Side-chain changes in a nanobody directed at a ribbon-helix-helix protein

An arginine on one helix of the target is the landmark of this site, with acidic residues on one side of it and nonpolar ones on the other. The target is a ribbon-helix-helix domain-containing protein from Alphaproteobacteria, and the binder is a 123-residue nanobody. All structures and binding effects described here are inferred by computation, not observed in experiments.

Target sequence: MSVKRSISLAGHRTSIALEPEFWDAVERLASVRGKSLAGFITEIDQSRGARNLASSVRVAVLKAITSGEGGA

Starting nanobody: QVQLVETGGGLVQAGGSLRLSCVASGGTSSIVATGWFRQAPGKERDFVAGIDILGVFIYYQDSVKGRFTISRDNAKNTVYLQMNSLKPEDTAVYYCKAQLRTRYVTGEDPDVWGRGTLVTVSS

Backbone model:
């Protein structure tokens, strides 16, 4: 079940729907990097190209878990 | 009301080691990650290392990678920073920060800071 949250990205509010498990993971991932959640998602948004933002966030979490590092 | 207390700072010779502790108390179930930051005189507070509550994500600033190790003991609500091979440029006040679970995503994440512990590395 996805949970929609409103996030300010580069001066615009955007709604993103992620599963609770992914919200928990991306929050921890951003924090471990010393970044705000909005700041971390902004970085993903700026680098995603044509890819869906929610999908890009999920992929970022997956990559961080499979690499054993604090993401990227 | 999460509170953080840092301990373990002090004076140490270059090449030496220190272990910092950050003990959390109060509503600690809301903590999702803990990090260490440091501030040298006249400089901005810089990120050093972070660890999430589950120990799944760990991240180090490049300048400390290989020398510092962050770890946690959830039974004691404590996060440690083991600092090895210390250099004079590591001299700073070290702050512990706890990131709390965000109920609303507004662009500002709630966090709690400790008061800091001074680390002085002499050459």
């Amino acid at each position: 079940m996805s949970v929609k949250r409103s996030i300010s990205l580069a001066g615009h509010r955007t709604s993103i729907a992620l599963e609770p498990e992914f919200w928990d993971a991306v929050e921890r991932l951003a924090s471990v990097r010393g970044k705000s959640l909005a700041g971390f998602i902004t970085e993903i948004d700026q680098s995603r190209g044509a890819r869906n933002l929610a999908s890009s966030v999920r992929v970022a979490v997956l990559k961080a878990i499979t690499s054993g590092e604090g993401g990227a | 009301q999460v509170q953080l207390v840092e301990t373990g700072g002090g004076l140490v010779q270059a090449g030496g080691s220190l272990r910092l502790s950050c003990v959390a108390s109060g509503g600690t179930s809301s903590i999702v990650a803990t990090g260490w930051f440091r501030q040298a005189p006249g400089k901005e507070r810089d990120f050093v290392a972070g660890i999430d509550i589950l120990g799944v994500f760990i991240y180090y600033q490049d300048s400390v990678k290989g020398r510092f190790t962050i770890s946690r003991d959830n039974a004691k609500n404590t996060v440690y920073l083991q600092m090895n091979s210390l250099k004079p440029e590591d001299t700073a006040v070290y702050y512990c920060k706890a990131q709390l679970r965000t109920r609303y995503v507004t662009g500002e994440d709630p966090d709690v800071w400790g008061r800091g512990t001074l680390v002085t590395v002499s050459s």

Residues are numbered sequentially along each chain, not by an antibody scheme. The arginine is target R28. In the starting model, the binder's CDR2 covers it and nearby V32, framework residue F47 lies against target V32, R33 and G34, and CDR3 reaches target D24, E27, a strand bearing R5 and I7, and the stretch around S36. Every change is in the binder, and each mutant is built on and compared with the baseline, the best design up to that point.

D52E+T102S alters two polar contacts: D52 forms a salt bridge with target R28, and T102 hydrogen-bonds to target E27. Scoring against the target places this mutant below the baseline in predicted binding. E52 keeps the salt bridge and also reaches target V32, but S102 has no stable contact, and binder D109 stops packing against target S36. The lost bonds to E27 may be the cost, although the two changes cannot be separated.

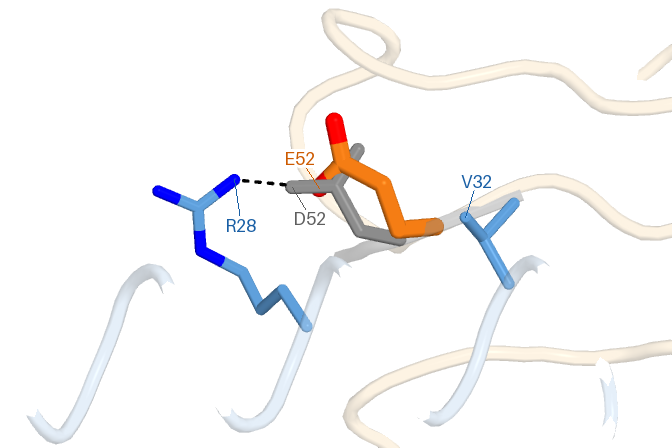
D52E beside target R28 and V32, with the old side chain in gray, the new one in orange and target residues in blue. Each close-up shows one of several predicted models, with close polar atoms joined by dashes; the text follows the consensus of the predictions, so the two can differ.

R103Q replaces a CDR3 arginine that has no lasting contact with the target. The mutant, scored against the target, gives a predicted gain in affinity. Q103 makes no lasting contact either, so the contacts do not explain the gain. R103Q enters the baseline.

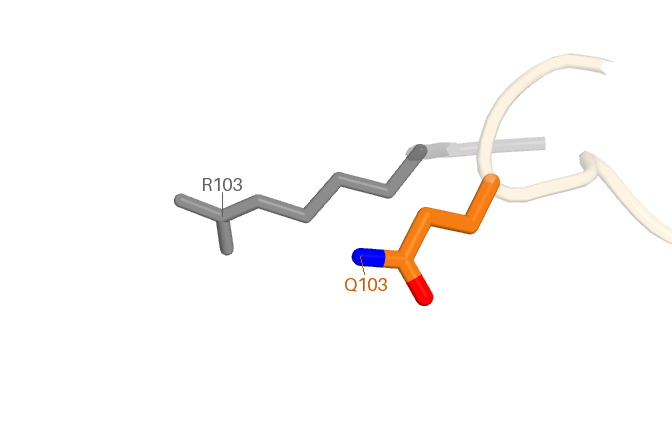
R103Q, with no target residue near enough to be drawn.

G50D+R101Y changes a glycine that grazes target V32 and an arginine that, in this baseline, only brushes target E27. The mutant shows greatly reduced binding in the prediction, and no reliable binding arrangement emerges. A charged group beside nonpolar V32 and the removal of a positive charge near the target's acidic residues are both plausible causes.

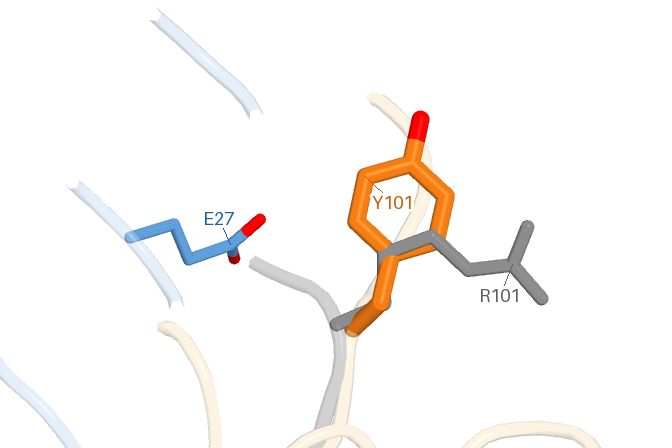
R101Y laid onto the baseline's pose, beside target E27.

D52P replaces the aspartate that lies against target R28 and pairs with its charge. If this change were made, binding would be expected to suffer severely. The mutant cannot be placed on the target with confidence. Proline offers no charge to R28 and also constrains the backbone, and either could disrupt this part of CDR2.

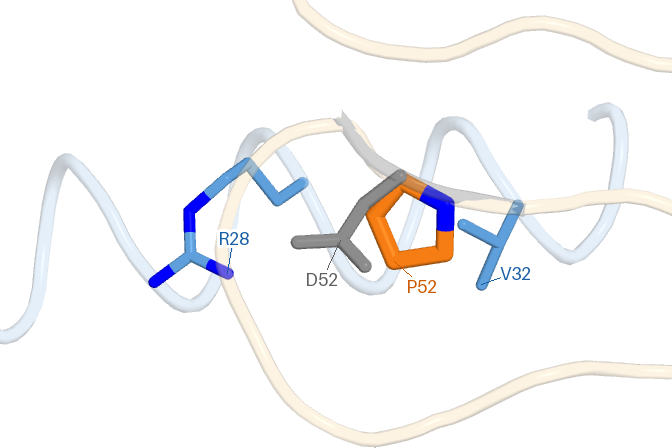
D52P laid onto the baseline's pose, with target R28 and V32.

Y104Q removes a CDR3 tyrosine with no persistent target contact. The computed call is no real difference. Q104 just reaches target R5 and L37, which suggests a peripheral position where the ring adds little. The baseline keeps tyrosine.

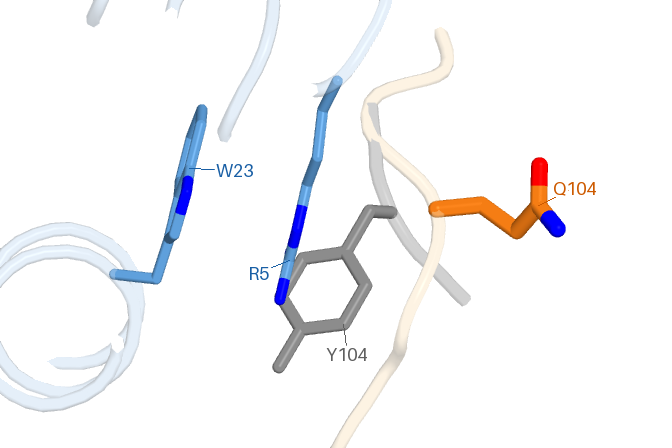
Y104Q near target R5 and W23.

G50L changes only the glycine that lightly touches target V32. Engineered into the baseline, it is predicted to loosen binding drastically, leaving no credible model of the complex. Leucine would suit a valine chemically, so the likely problem is space: the target helix seems to approach too closely to admit this side chain. Crowding could also account for the earlier mutant containing G50D.

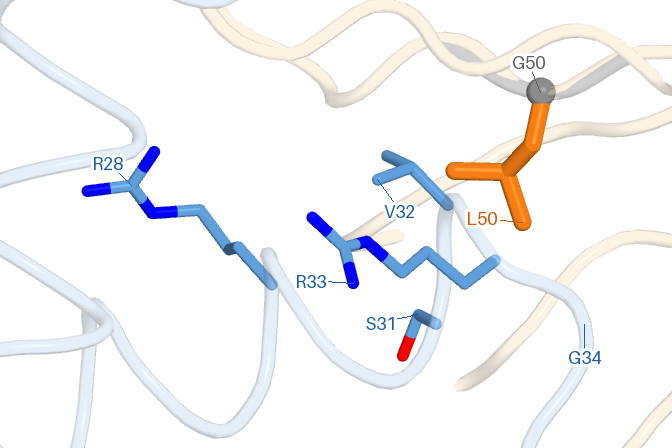
G50L laid onto the baseline's pose, with target R28 and S31 through G34.

I58L+R101D changes an isoleucine at the edge of target G68 and E69, together with the arginine that brushes target E27. Scoring puts its predicted binding far below the baseline, with no dependable placement on the target. D101 would bring a negative charge toward target D24 and E27, and repulsion is a reasonable guess, but I58L may contribute too.

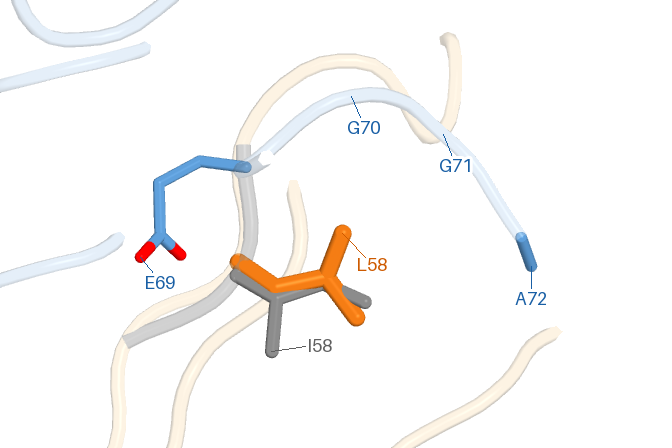
I58L beside the target segment from E69 to A72.

Q99N+Y104W shortens a glutamine that rests on target S31 and enlarges the tyrosine that has no persistent contact. Scored against the target, the mutant gives essentially no change in predicted affinity. N99 still rests on S31, W104 packs against target R5 and W23, and binder T102 regains a hydrogen bond to E27. However, binder V105 loses its packing with target R5, I7 and L37. The loop appears to trade one set of contacts for another, and neither change is kept.

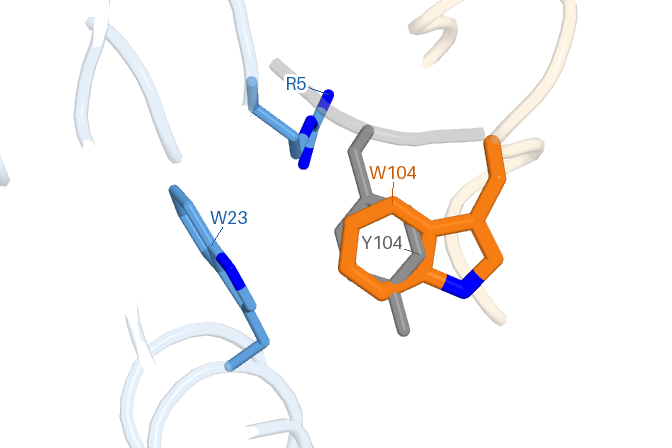
Y104W with target R5 and W23, the baseline laid onto the mutant's pose.

D52S+I58F replaces the salt-bridge partner of target R28 and the isoleucine that skims target G68 and E69. This mutant shows much weaker binding in the calculation and settles into no trustworthy pose. Serine, like proline, cannot balance the charge of R28, consistent with a need for an acid at position 52. The larger ring at 58 remains a possible second cause.

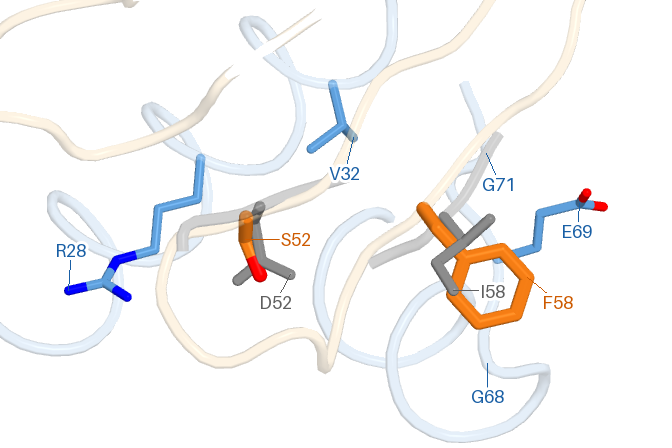
D52S+I58F with target R28, V32, G68, E69 and G71.

G107Q+E108N changes adjacent CDR3 residues, neither in regular contact with the target. With both changes made, binding is predicted to improve. Q107 hydrogen-bonds to target S36 and packs against A38, and binder T106 gains a backbone-to-backbone hydrogen bond with A38, while N108 stays out of contact. Glutamine has the reach and the polar tip to engage S36, and may help anchor the loop, though removing the charge at 108 could also matter. Both changes join the baseline.

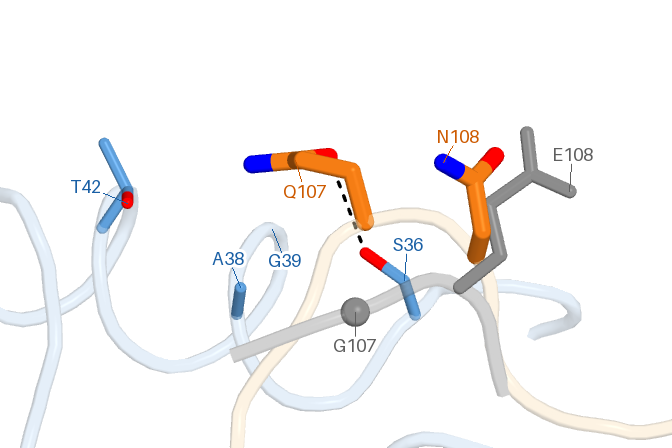
G107Q+E108N with target S36, A38, G39 and T42, the preceding baseline laid onto the mutant's pose.

G50N+F57Y changes the glycine next to target V32 and a phenylalanine seated among target R28, L29, V32, A64 and I65. The computed call is far worse, and no convincing complex is found. Acidic, nonpolar and neutral polar side chains at 50 now all accompany large losses, which fits a lack of room. The tyrosine hydroxyl may also sit poorly in a mostly nonpolar pocket, but its effect is not isolated.

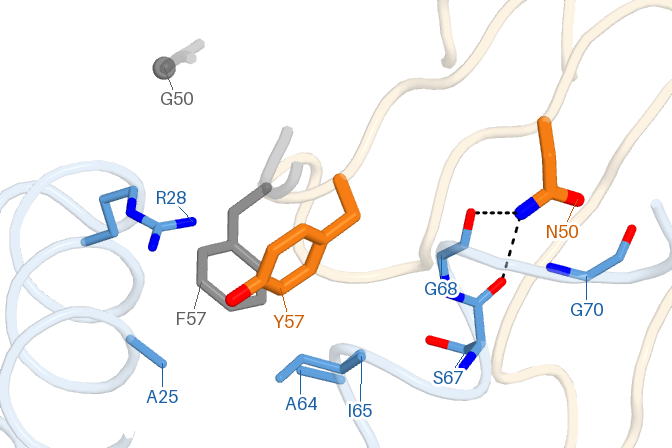
G50N+F57Y with target residues including R28, A64 and I65.

V56P+I58V changes V56, whose backbone hydrogen-bonds to that of target G70 in this baseline, and I58, which lightly touches target E69, G70 and A72. Introduced together, the changes are predicted to loosen binding sharply, and the model gives no secure pose. Proline lacks a backbone amide hydrogen and restricts loop shape, so it could break the pairing with G70. Still, every mutant that alters I58 also fares badly, always alongside another change.

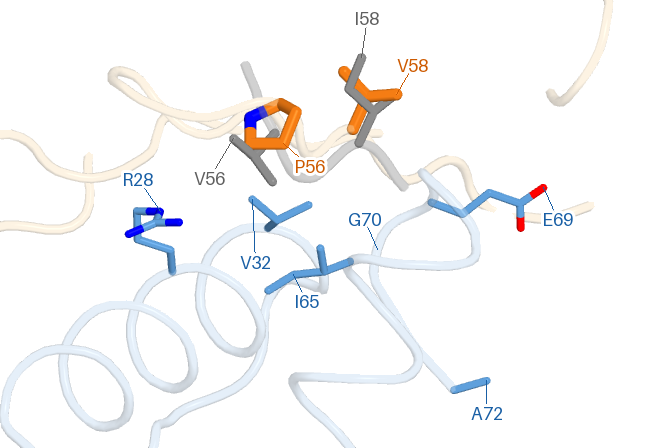
V56P+I58V with target R28, V32, I65, E69, G70 and A72.

F57L+T106S changes the phenylalanine in the pocket of target R28, L29, V32, A64 and I65, and the threonine whose backbone bonds to target A38. Scoring places the mutant above the baseline in predicted binding. L57 touches the same pocket residues, and S106 keeps the backbone bond. In addition, binder I58 recovers the backbone hydrogen bond to target G70 seen in the starting model, and Y59 again packs against G70. The smaller leucine may let this target segment settle against CDR2, although T106S cannot be excluded as the cause. Both changes are carried forward.

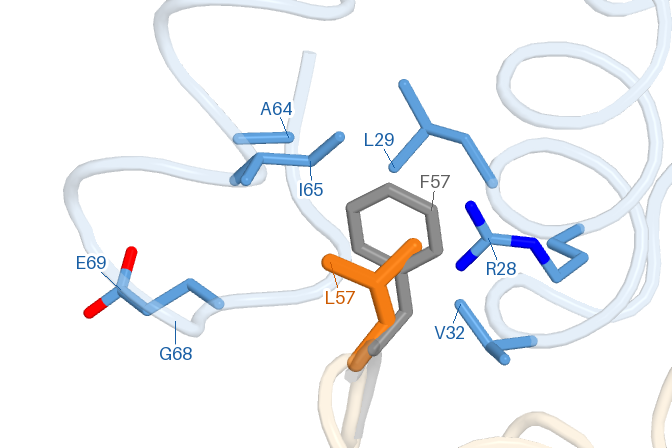
F57L with target residues including R28, L29, V32, A64 and I65.

Y59R+Q99S replaces a tyrosine lying across target V32, R33 and G70, and the glutamine on target S31. Scored against the target, it gives a large predicted loss in affinity. S99 hydrogen-bonds to S31, and R59 still meets V32 and R33 but no longer packs against G70. Exchanging a flat ring for a flexible, positive side chain next to target R33 is a likely liability, though this pair alone cannot establish it.

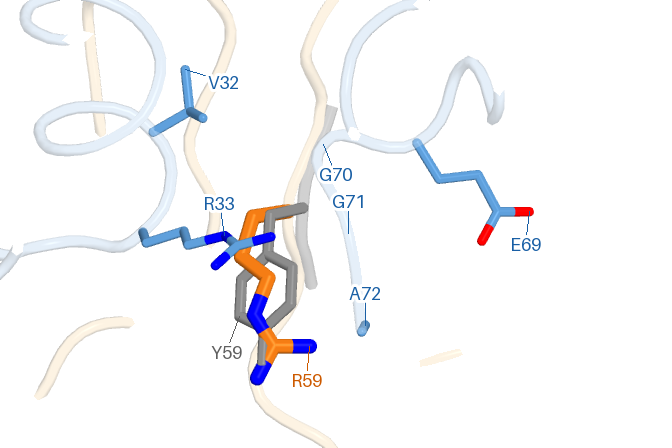
Y59R with target V32, R33 and E69 through A72.

I53R+V56I changes two marginal residues: I53 grazes target R28, and V56 now only grazes target G68. The mutant shows about the same binding in the prediction. R53 forms a salt bridge with target D24 but also packs against the like-charged R28, so attraction and repulsion may cancel. I56 has no stable contact. The baseline is unchanged.

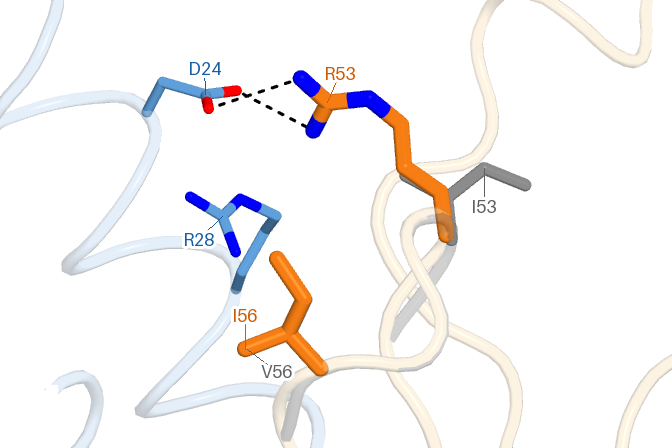
I53R+V56I with target D24 and R28.

V56I+Y59R again changes the valine near target G68 and the tyrosine across target V32, R33 and G70. With this pair, binding would be expected to weaken greatly. I56 stays out of contact, and R59 again loses G70, although binder L57 now packs against it. Since V56I appears tolerated in the preceding mutant, suspicion falls on Y59R.

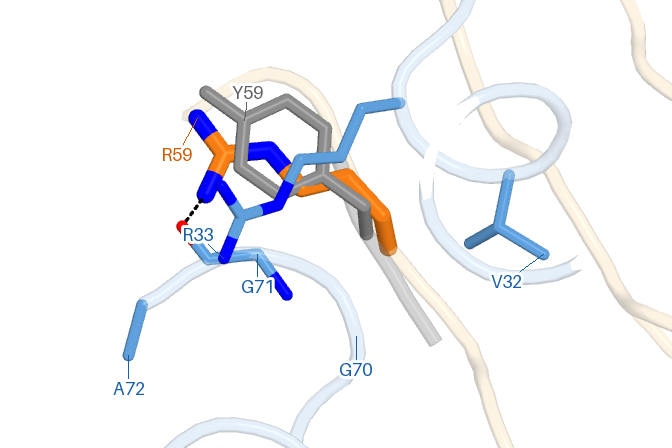
Y59R in the V56I+Y59R mutant, with target V32, R33 and G70 through A72.

L54F enlarges a leucine that lies against target R28. The computed call is no appreciable difference. F54 packs against the same arginine and finds no other partner, so either nonpolar side chain seems adequate here. Leucine stays.

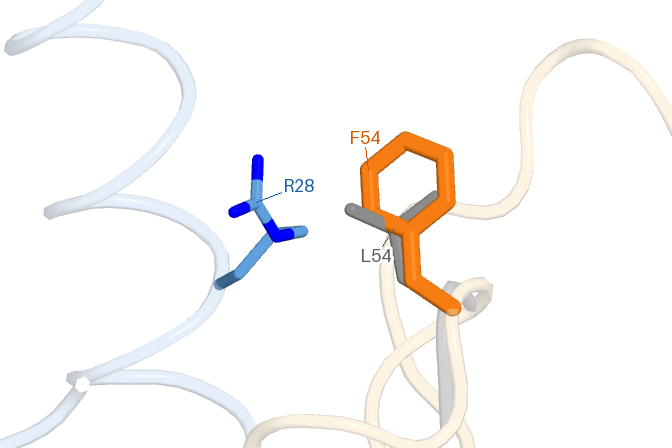
L54F beside target R28.

I53R+Y59R changes the isoleucine at the margin of target R28 and the tyrosine over target V32, R33 and G70. Built into the baseline, the pair is predicted to loosen binding greatly. R53 again bridges to D24 while lying close to R28, and R59 again misses G70. Binder F47 also loses target R33 and G34, and S106 loses its backbone bond to A38. Y59R accompanies a large loss with three different partners, two of them tolerated when combined with each other, making it the probable cause.

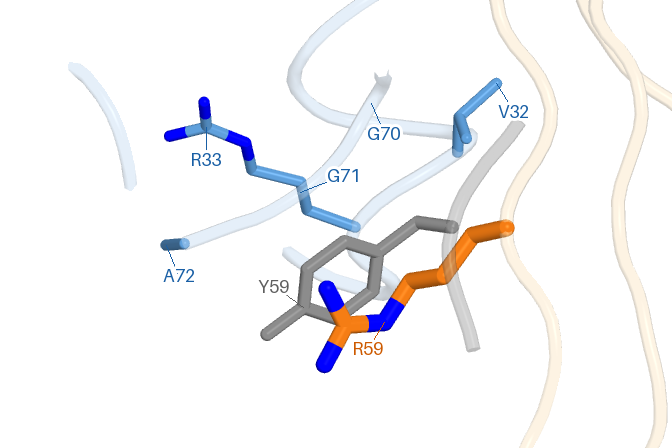
Y59R in the I53R+Y59R mutant, with target V32, R33 and G70 through A72.

The best design overall carries F57L+R103Q+T106S+G107Q+E108N. Its predicted binding is far better than that of the starting nanobody, and its interface is modelled with moderate confidence.

Final nanobody: QVQLVETGGGLVQAGGSLRLSCVASGGTSSIVATGWFRQAPGKERDFVAGIDILGVLIYYQDSVKGRFTISRDNAKNTVYLQMNSLKPEDTAVYYCKAQLRTQYVSQNDPDVWGRGTLVTVSS

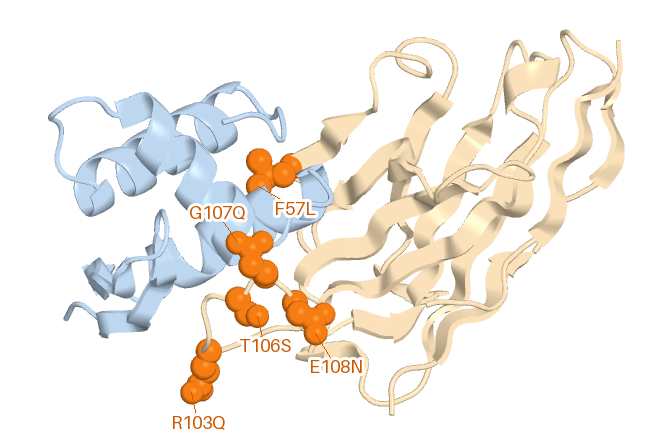
The final complex, with the target in pale blue, the binder in pale orange and side chains that differ from the start as orange spheres.

For this target, the predictions favor a binder that meets R28 with an acid at position 52 and a nonpolar side chain at 54, and fills the pocket of target L29, V32, A64 and I65 with a nonpolar residue such as L57. They favor glycine at 50, where the helix passes close, and tyrosine at 59, which shares target V32 and R33 with binder F47. The backbone of binder I58 pairs with target G70.

In CDR3, the favored design holds R101 against target D24, T102 near E27, Q99 on S31, and V105 against a largely nonpolar patch that includes target I7, W23, L37 and I41. Binder S106, Q107 and D109 supply hydrogen bonds along target S36 to A38, and glutamine is preferred to arginine at 103 for reasons the contacts do not reveal. The predictions argue against added bulk at 50, loss of the acid at 52 and arginine at 59, and less directly against proline at 56 or replacing I58 or R101. Extra contacts from positions 53 and 104 bring no predicted benefit in the mutants tried.